# Stepwise mutation of a nanobody against a DUF1016 protein

The target was the DUF1016 N-terminal domain-containing protein of Plebeiobacterium sediminum, and the sequence used may represent a single domain of it. The binder was a 115-residue nanobody, numbered sequentially rather than by an antibody scheme. All structures were computational predictions, and all outcomes were scores of the modelled interface, not measurements.

Target sequence: MKRTQIKAVLSANKEVILLYWEIGKELYEKQENEGWGNSVVDSLEKDLIAEFPDLKGFSRRNLFYMKGFYSFYQSDFEKVQQLVAQIPWGHNILIYSKSNSIDEALFYLSETIENNWSRSILDM

Starting nanobody: QVQLQESGGGLVQAGGSLRLSCAVSGIPSNRIYLYWYRQAPGKQRELVAIILRKGVTFYADSAKGRFTISRDNTKNTVYLQMDNLKPEDTAVYYCNALRRGRDYWGQGTQVTVSS

In silico complex, binder last:
């Protein structure tokens, strides 16, 4: 019972993190290719709500976090993909926001995973 | 200075096993994040496995259930045990470490799996 519940939670978080990566990629690429501001975010927000009405987290603010997530890692995502998928979205936001390099992000990711760091410890 | 040296590659028949070694010098192996990558001819390099400083491990989907990454601190060496090998596992295998913003790579070791 407990192992099945743990696997379900981990699977759901991994899929959410990977979905947010793909959304961030879409937002980043449209901004780079078309020079769009907030109207691309608004259009994608409507499409996502229509496609995934049961999912929460598609606010304008969170969509900007997803773009920042993609923008920070880009081609380096392969090095951290397995790690970012293990931790909650809020932790991921803090890590990429406070890191100045892939090396710093990897440090925060690995320490969070290996030591079960709370968001409060990360924010320090 | 960090140096990595792979060994243990070779020719093996499908279904067989190999153990790759990555000898680490210049730093204790439990103070770095070590990756195994592989690259087949004409293909992009792909991640195979990761071992973190305290020993937590992660695997690519293609490696799960067949490959095991481990570390022997007394020999300062990281291993990749590869079981149930398939022809599509044929590639040059590289160990890689990231430290202070720098990537360190070994020379690579060829693994060839014959059908």
């Amino acid at each position: 019972m407990k192992r099945t519940q743990i696997k379900a939670v981990l699977s759901a978080n991994k899929e959410v993190i990977l979905l947010y990566w793909e959304i961030g990629k879409e937002l980043y690429e449209k901004q780079e290719n078309e020079g769009w501001g907030n109207s691309v975010v608004d259009s994608l927000e409507k499409d996502l709500i229509a496609e995934f009405p049961d999912l929460k987290g598609f606010s304008r603010r969170n969509l900007f976090y997803m773009k920042g997530f993609y923008s920070f890692y880009q081609s380096d995502f392969e090095k951290v993909q397995q790690l970012v998928a293990q931790i909650p979205w809020g932790h991921n936001i803090l890590i990429y926001s406070k890191s100045n390099s892939i090396d710093e992000a990897l440090f925060y990711l690995s320490e969070t995973i290996e030591n079960n760091w709370s968001r409060s410890i990360l924010d320090m | 200075q960090v140096q990595l040296q792979e060994s243990g590659g070779g020719l093996v028949q499908a279904g067989g096993s190999l153990r790759l070694s990555c000898a680490v010098s210049g730093i204790p192996s439990n103070r770095i994040y070590l990756y195994w990558y592989r690259q087949a001819p004409g293909k992009q390099r792909e991640l195979v496995a990761i071992i973190l400083r305290k020993g937590v491990t992660f695997y690519a989907d293609s490696a799960k259930g067949r490959f095991t990454i481990s570390r022997d601190n007394t020999k300062n060496t990281v291993y990749l045990q590869m079981d149930n090998l398939k022809p599509e596992d044929t590639a040059v295998y590289y160990c890689n470490a990231l430290r202070r913003g720098r990537d360190y790579w070994g020379q690579g070791t060829q693994v060839t799996v014959s059908s």

The site was largely helical. One stretch of the target presented Lys79, Gln82, Leu83 and Gln86, and another ran from Ile102 to Asn115, mixing hydrophobic side chains with the acidic Asp103 and Glu114. The nanobody met this surface with its three binding loops, CDR1, CDR2 and CDR3. Each step mutated the working design, meaning the best so far, and was compared with it.

## 1. Gly101Asn

Binder Gly101, in CDR3, made a backbone hydrogen bond to target Asp103. With asparagine there, the variant scored level with the starting design, which was retained. Asn101 only grazed target Ser101, Ile102 and Asp103, and the hydrogen bond disappeared, suggesting that little depended on it.

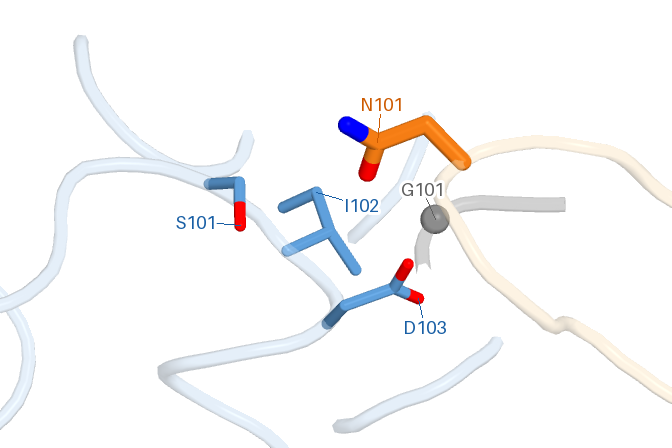
Gly101Asn beside target Ser101, Ile102 and Asp103, with the old side chain gray, the new one orange and target residues blue. Only one of the repeated predictions is pictured each time, with dashes for its possible hydrogen bonds; the text goes by what most predictions agree on, which may be fewer bonds.

## 2. Arg53Lys

In CDR2, binder Arg53 lay in marginal contact with target Phe107 and Glu114. Substituting lysine left the score essentially unchanged, and the mutation was not kept. Lys53 merely brushed Glu114, so exchanging positive side chains at this peripheral position probably altered little.

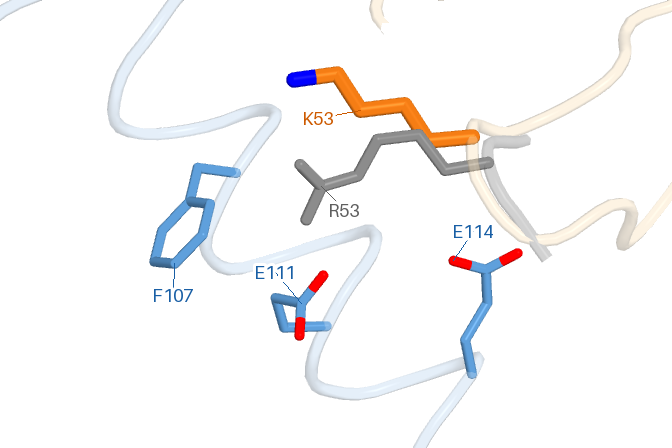
Arg53Lys with target Phe107, Glu111 and Glu114.

## 3. Leu98Tyr

Binder Leu98, in CDR3, rested against target Leu106. The tyrosine variant scored above the starting design and became the working design. Tyr98 kept that contact and also reached target Lys79 and Ile102. Its broad ring apparently bridged the two stretches of the site, covering hydrophobic surface that leucine could not reach.

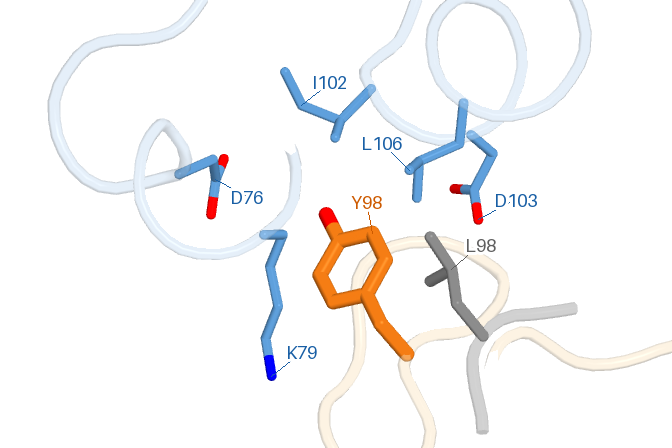
Leu98Tyr with target Asp76, Lys79, Ile102, Asp103 and Leu106.

## 4. Asp103Glu

The binder's own Asp103, in CDR3, formed a salt bridge with target Lys79. Lengthening it to glutamate gave a score below the working design. Glu103 preserved the bridge and lay against the lysine, but binder Tyr37, in the framework, lost its packing with target Glu78. Accommodating the longer side chain may have disturbed its neighbours.

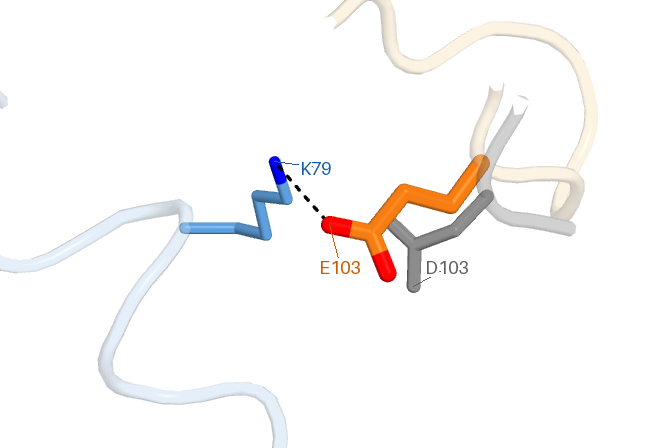
Binder Asp103Glu with target Lys79.

## 5. Leu52His

Binder Leu52, in CDR2, was nestled among target Leu83, Ser110 and Glu114. Histidine in its place scored far below the working design. The complex could not be modelled with confidence, so no new contacts could be assigned. A rigid, polar ring was plausibly ill suited to a space that an aliphatic side chain had filled.

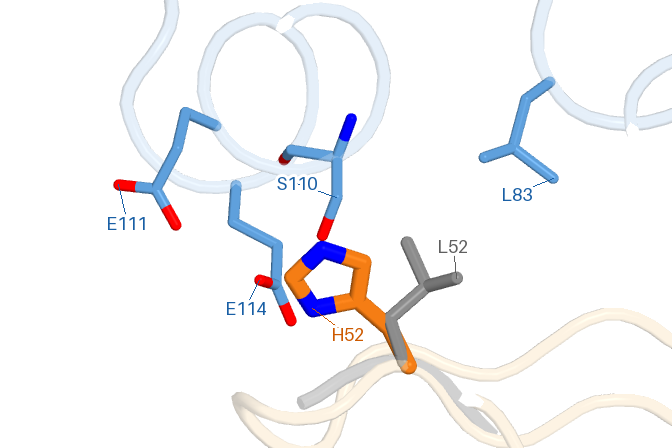
Leu52His laid onto the earlier design's pose, with target Leu83, Ser110, Glu111 and Glu114.

## 6. Tyr33His and Gly101Ser

Binder Tyr33, in CDR1, packed against target Leu106 and Ser110, while binder Gly101 bonded through its backbone to target Asp103. Changed to histidine and serine respectively, they scored below the working design.

His33 hydrogen-bonded to Ser110 but gave up the packing, and Ser101 added a side-chain bond to target Asp103. Binder Arg53 gained a salt bridge to target Glu111, whereas binder Leu47 left target Gln82 and binder Lys64 approached the like-charged target Lys14. The polar gains perhaps failed to repay the lost packing, although neither mutation was isolated.

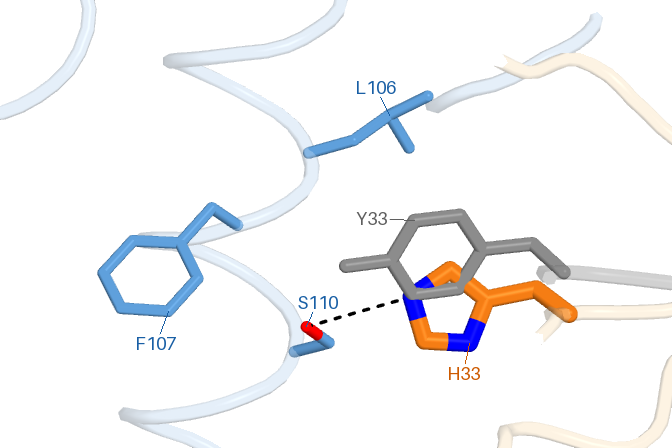
Tyr33His with target Leu106, Phe107 and Ser110.

## 7. Tyr33Ile

Binder Tyr33, lying against target Leu106 and Ser110, was next replaced by isoleucine alone. This scored above the working design and was carried forward. Ile33 packed on Leu106, and binder Arg53 now settled against target Phe107. A more compact hydrophobic residue may have let the neighbouring loop approach while still covering the leucine.

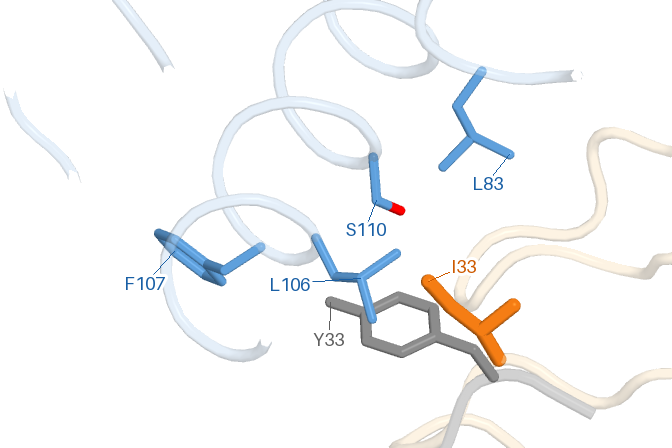
Tyr33Ile with target Leu83, Leu106, Phe107 and Ser110.

## 8. Ile50Lys

Binder Ile50, in CDR2, sat against target Gln82. With lysine here the score fell far below the working design, and no reliable binding arrangement emerged. The likely difficulty was a long, charged side chain in a confined part of the interface, near the positive target Lys79.

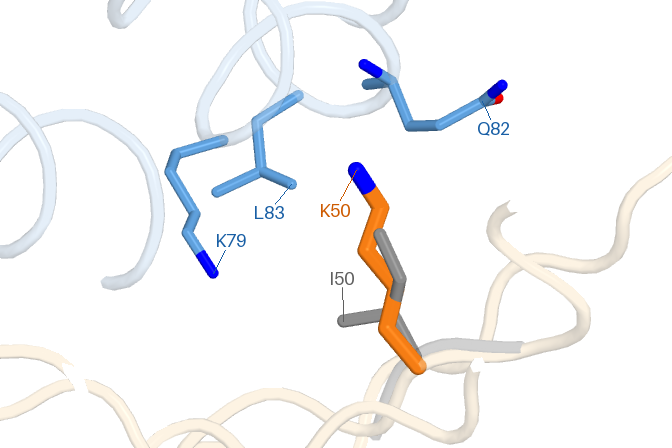
Ile50Lys laid onto the earlier design's pose, with target Lys79, Gln82 and Leu83.

## 9. Val56Ser

In CDR2, binder Val56 packed against target Glu114 and hydrogen-bonded to it through the backbone. The serine variant scored on a par with the working design and was set aside. Ser56 retained these interactions and added a side-chain hydrogen bond to the glutamate, whose benefit may have been offset by the cost of stripping water from polar groups.

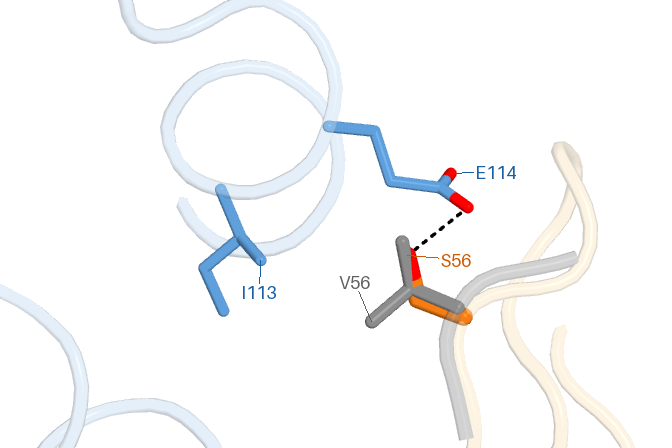
Val56Ser with target Ile113 and Glu114.

## 10. Tyr35Phe and Gly101Ala

Binder Tyr35, in CDR1, lay against target Lys79 and hydrogen-bonded to its backbone; binder Gly101 bonded to target Asp103. Introducing phenylalanine and alanine respectively put the variant below the working design. Phe35 kept the packing but had no hydroxyl for the bond, and Ala101 scarcely reached the aspartate. Since step 1 had tolerated losing the Gly101 bond, the missing hydroxyl was the likelier cause, though it was not tested alone.

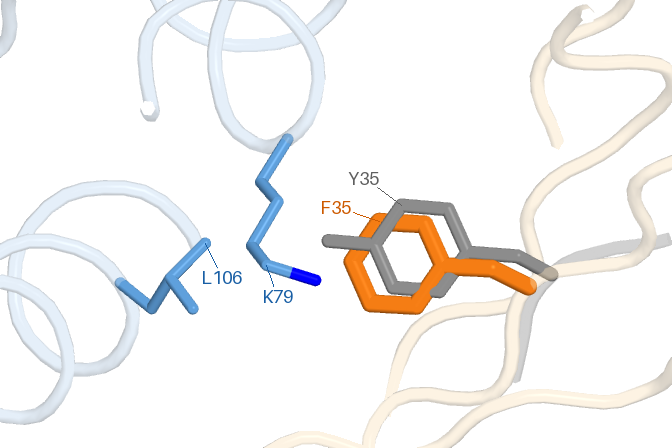
Tyr35Phe with target Lys79 and Leu106.

## 11. Val56Thr and Phe58Ile

Binder Val56 engaged target Glu114, and its CDR2 neighbour Phe58 rested on target Gln86 and Ile113. The variant with threonine and isoleucine at these positions scored above the working design and replaced it.

Thr56 kept valine's contacts and branched shape while adding a hydrogen bond to Glu114. Ile58 packed on target Leu83 in place of the ring's former partners. Either the polar bond or the aliphatic pairing could have helped, and the credit could not be divided.

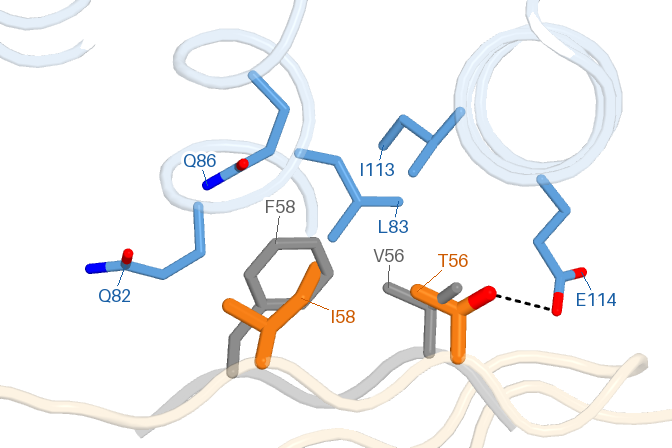
Val56Thr and Phe58Ile with target Gln82, Leu83, Gln86, Ile113 and Glu114.

## 12. Leu52His and Thr56Trp

Binder Leu52 now contacted target Leu83, Ile113 and Glu114, and binder Thr56 hydrogen-bonded to that glutamate. Histidine and tryptophan at these respective positions scored far below the working design, leaving the binding geometry uncertain. Leu52His had done the same by itself in step 5, so little could be inferred about tryptophan.

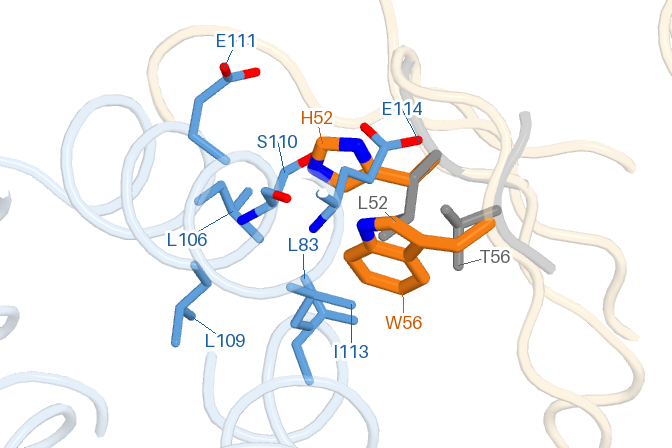
Leu52His and Thr56Trp laid onto the earlier design's pose, with target Leu83, Leu106, Ser110, Ile113 and Glu114.

## 13. Ile33Val

Binder Ile33, by now packed against both target Leu106 and Ser110, was shortened to valine. The result scored below the working design. Val33 hardly reached either residue, binder Tyr98 lost contact with Leu106, and binder Tyr37 lost a hydrogen bond to target Lys79. Removing one carbon seemingly underfilled the space and loosened the surrounding interface.

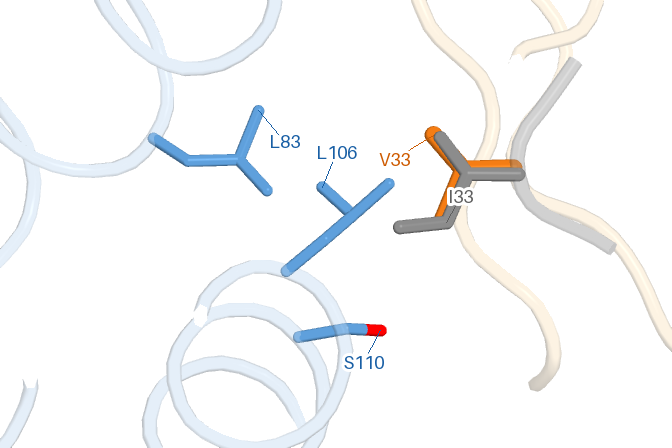
Ile33Val with target Leu83, Leu106 and Ser110.

## 14. Ile33Val and Tyr35Gln

The same shortening of binder Ile33, beside target Leu106 and Ser110, was combined with glutamine in place of binder Tyr35, which held target Lys79. Together they scored far below the working design.

Val33 only skimmed Ser110, and Gln35 barely met Lys79. Binder Tyr37 lost its bond to Lys79, binder Arg53 left target Phe107, and binder Ile58 moved from target Leu83 to Gln86. Binder Asp61 gained a salt bridge to target Lys14, but the like-charged binder Lys64 also drew near it. The larger drop than with valine alone implicated the glutamine.

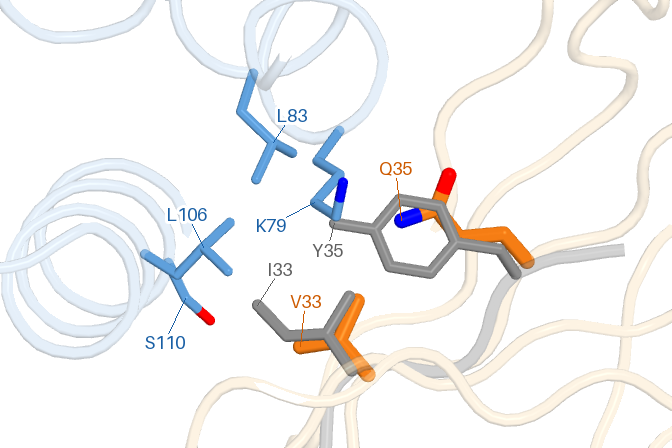
Ile33Val and Tyr35Gln with target Lys79, Leu83, Leu106 and Ser110.

## 15. Asp103Val

Binder Asp103, the salt-bridge partner of target Lys79, was changed to valine. The score dropped far below the working design, and the nanobody shifted on the target. Val103 made only glancing contact with target Asp103. Binder Tyr35 moved from target Lys79 to Ser110, binder Ile33 from target Leu106 to Glu111, and binder Ile50 met target Leu83. The charge pair had probably fixed the nanobody's position.

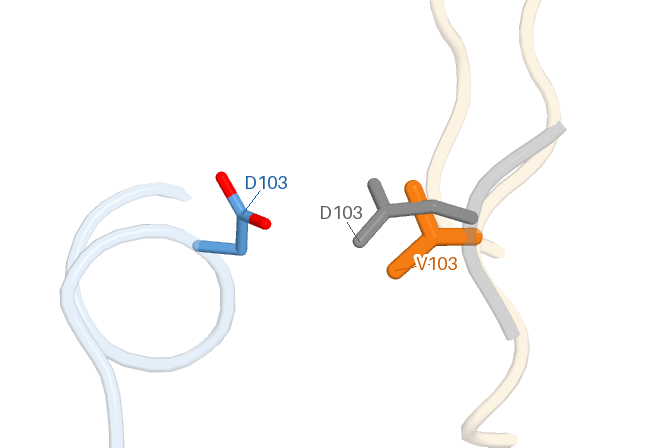
Binder Asp103Val with target Asp103, the old binder laid onto the new pose.

## 16. Arg100Gly

Binder Arg100, in CDR3, hydrogen-bonded through its backbone to target Asp103. Removing the side chain made no appreciable difference to the score, and the working design stood. Gly100 made the same bond, implying that the arginine side chain had contributed little.

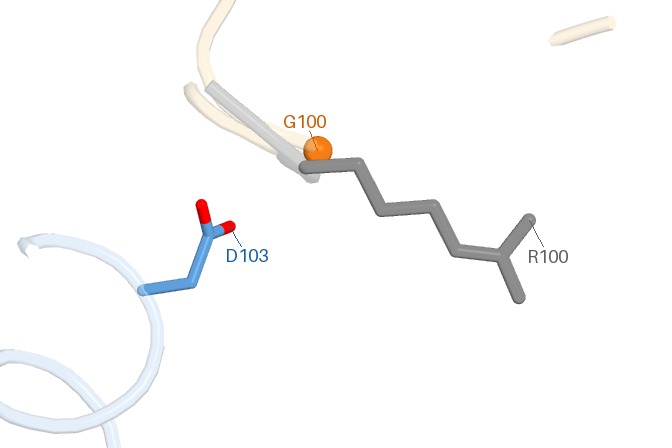
Arg100Gly with target Asp103.

## 17. Tyr98Ser

Binder Tyr98 spanned target Lys79, Ile102 and Leu106. Serine at this position scored below the working design. Ser98 touched and hydrogen-bonded to Lys79 but reached neither hydrophobic residue, and binder Tyr37 lost its own bond to the lysine. As in step 3, broad coverage appeared to be what this position rewarded.

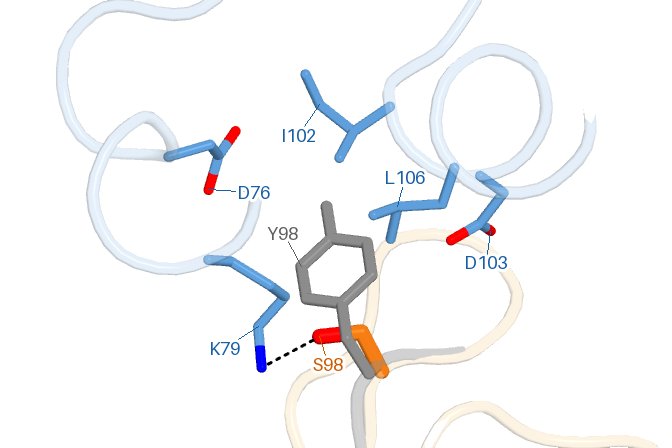
Tyr98Ser with target Asp76, Lys79, Ile102, Asp103 and Leu106.

## 18. Tyr35Gln

Binder Tyr35, packed against target Lys79 and bonded to its backbone, was changed to glutamine alone. This variant scored far below the working design. Gln35 made only faint contact with Lys79, and binder Ile33, Tyr37 and Ile58 lost their interactions with target Leu106, Lys79 and Leu83 respectively. A salt bridge between binder Asp61 and target Lys14 did not compensate. The flexible amide presumably could not replace a rigid ring that supported nearby contacts.

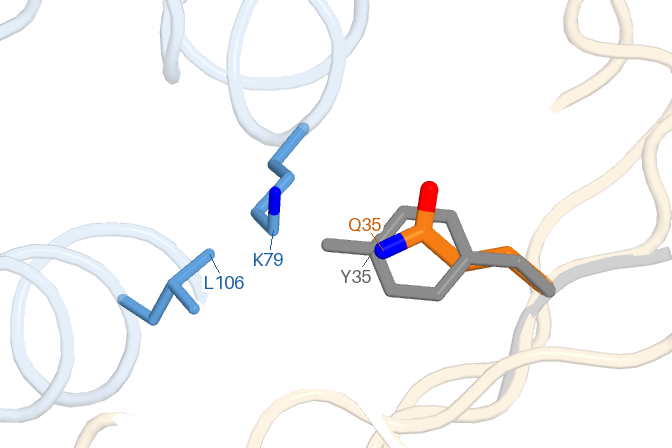
Tyr35Gln with target Lys79 and Leu106.

## 19. Ile50Tyr and Asp103Glu

Binder Ile50 lay against target Gln82, and binder Asp103 paired with target Lys79. Tyrosine and glutamate in their respective places scored far below the working design.

Tyr50 packed on target Leu83, and Glu103 kept the salt bridge. Binder Leu52 and Ile58 gained contact with target Ser110 and Gln82, but the framework pulled away: binder Tyr37 and Arg45 lost target Glu78, and binder Leu47 lost Gln82. Glutamate alone had cost less on an earlier design, so the bulky tyrosine probably added to the damage.

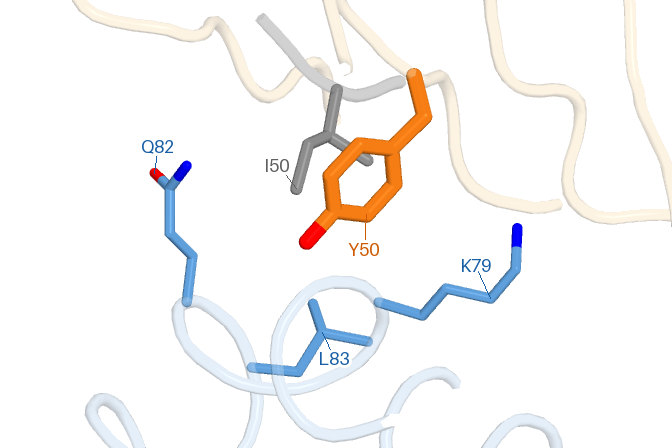
Ile50Tyr with target Lys79, Gln82 and Leu83.

## The final design and the preferences of the site

The best design was that of step 11, carrying Tyr33Ile, Val56Thr, Phe58Ile and Leu98Tyr. It scored far above the starting nanobody, although its interface was predicted with only moderate confidence.

Final sequence: QVQLQESGGGLVQAGGSLRLSCAVSGIPSNRIILYWYRQAPGKQRELVAIILRKGTTIYADSAKGRFTISRDNTKNTVYLQMDNLKPEDTAVYYCNAYRRGRDYWGQGTQVTVSS

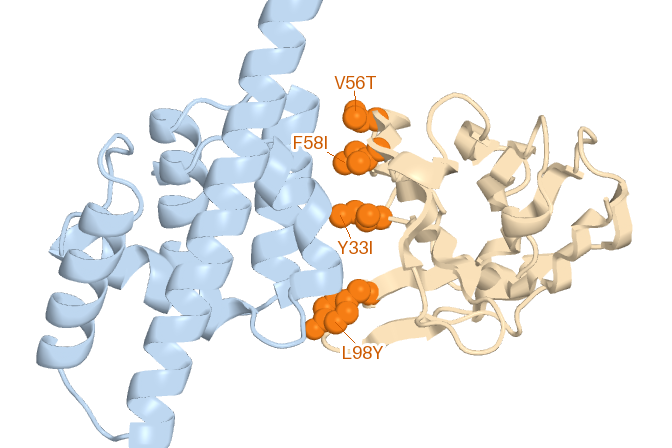
The final complex, with the target pale blue, the binder pale orange and side chains that differ from the start as orange spheres.

The predictions favored a binder organised around target Lys79, with aspartate at binder position 103 for the salt bridge and tyrosine at 35 for packing and hydrogen bonding. Framework residues Tyr37, Arg45 and Leu47 extended this region to target Glu78 and Gln82.

The hydrophobic surface around target Leu83, Ile102 and Leu106 favored closely fitted side chains in the binder: isoleucine at 33 and 50, leucine at 52 and a broad tyrosine at 98. Isoleucine at 58 was favored together with threonine at 56, which joined the CDR2 backbone in bonding to target Glu114. Binder positions 53, 100 and 101 tolerated the single substitutions tried.

The models disfavored removing or lengthening the acid at binder position 103, replacing the ring at 35 with glutamine, placing charge or probably bulk at 50, introducing histidine at 52, and leaving too small a side chain at 33 or 98. Added hydrogen bonds did not make up for lost packing in these predictions.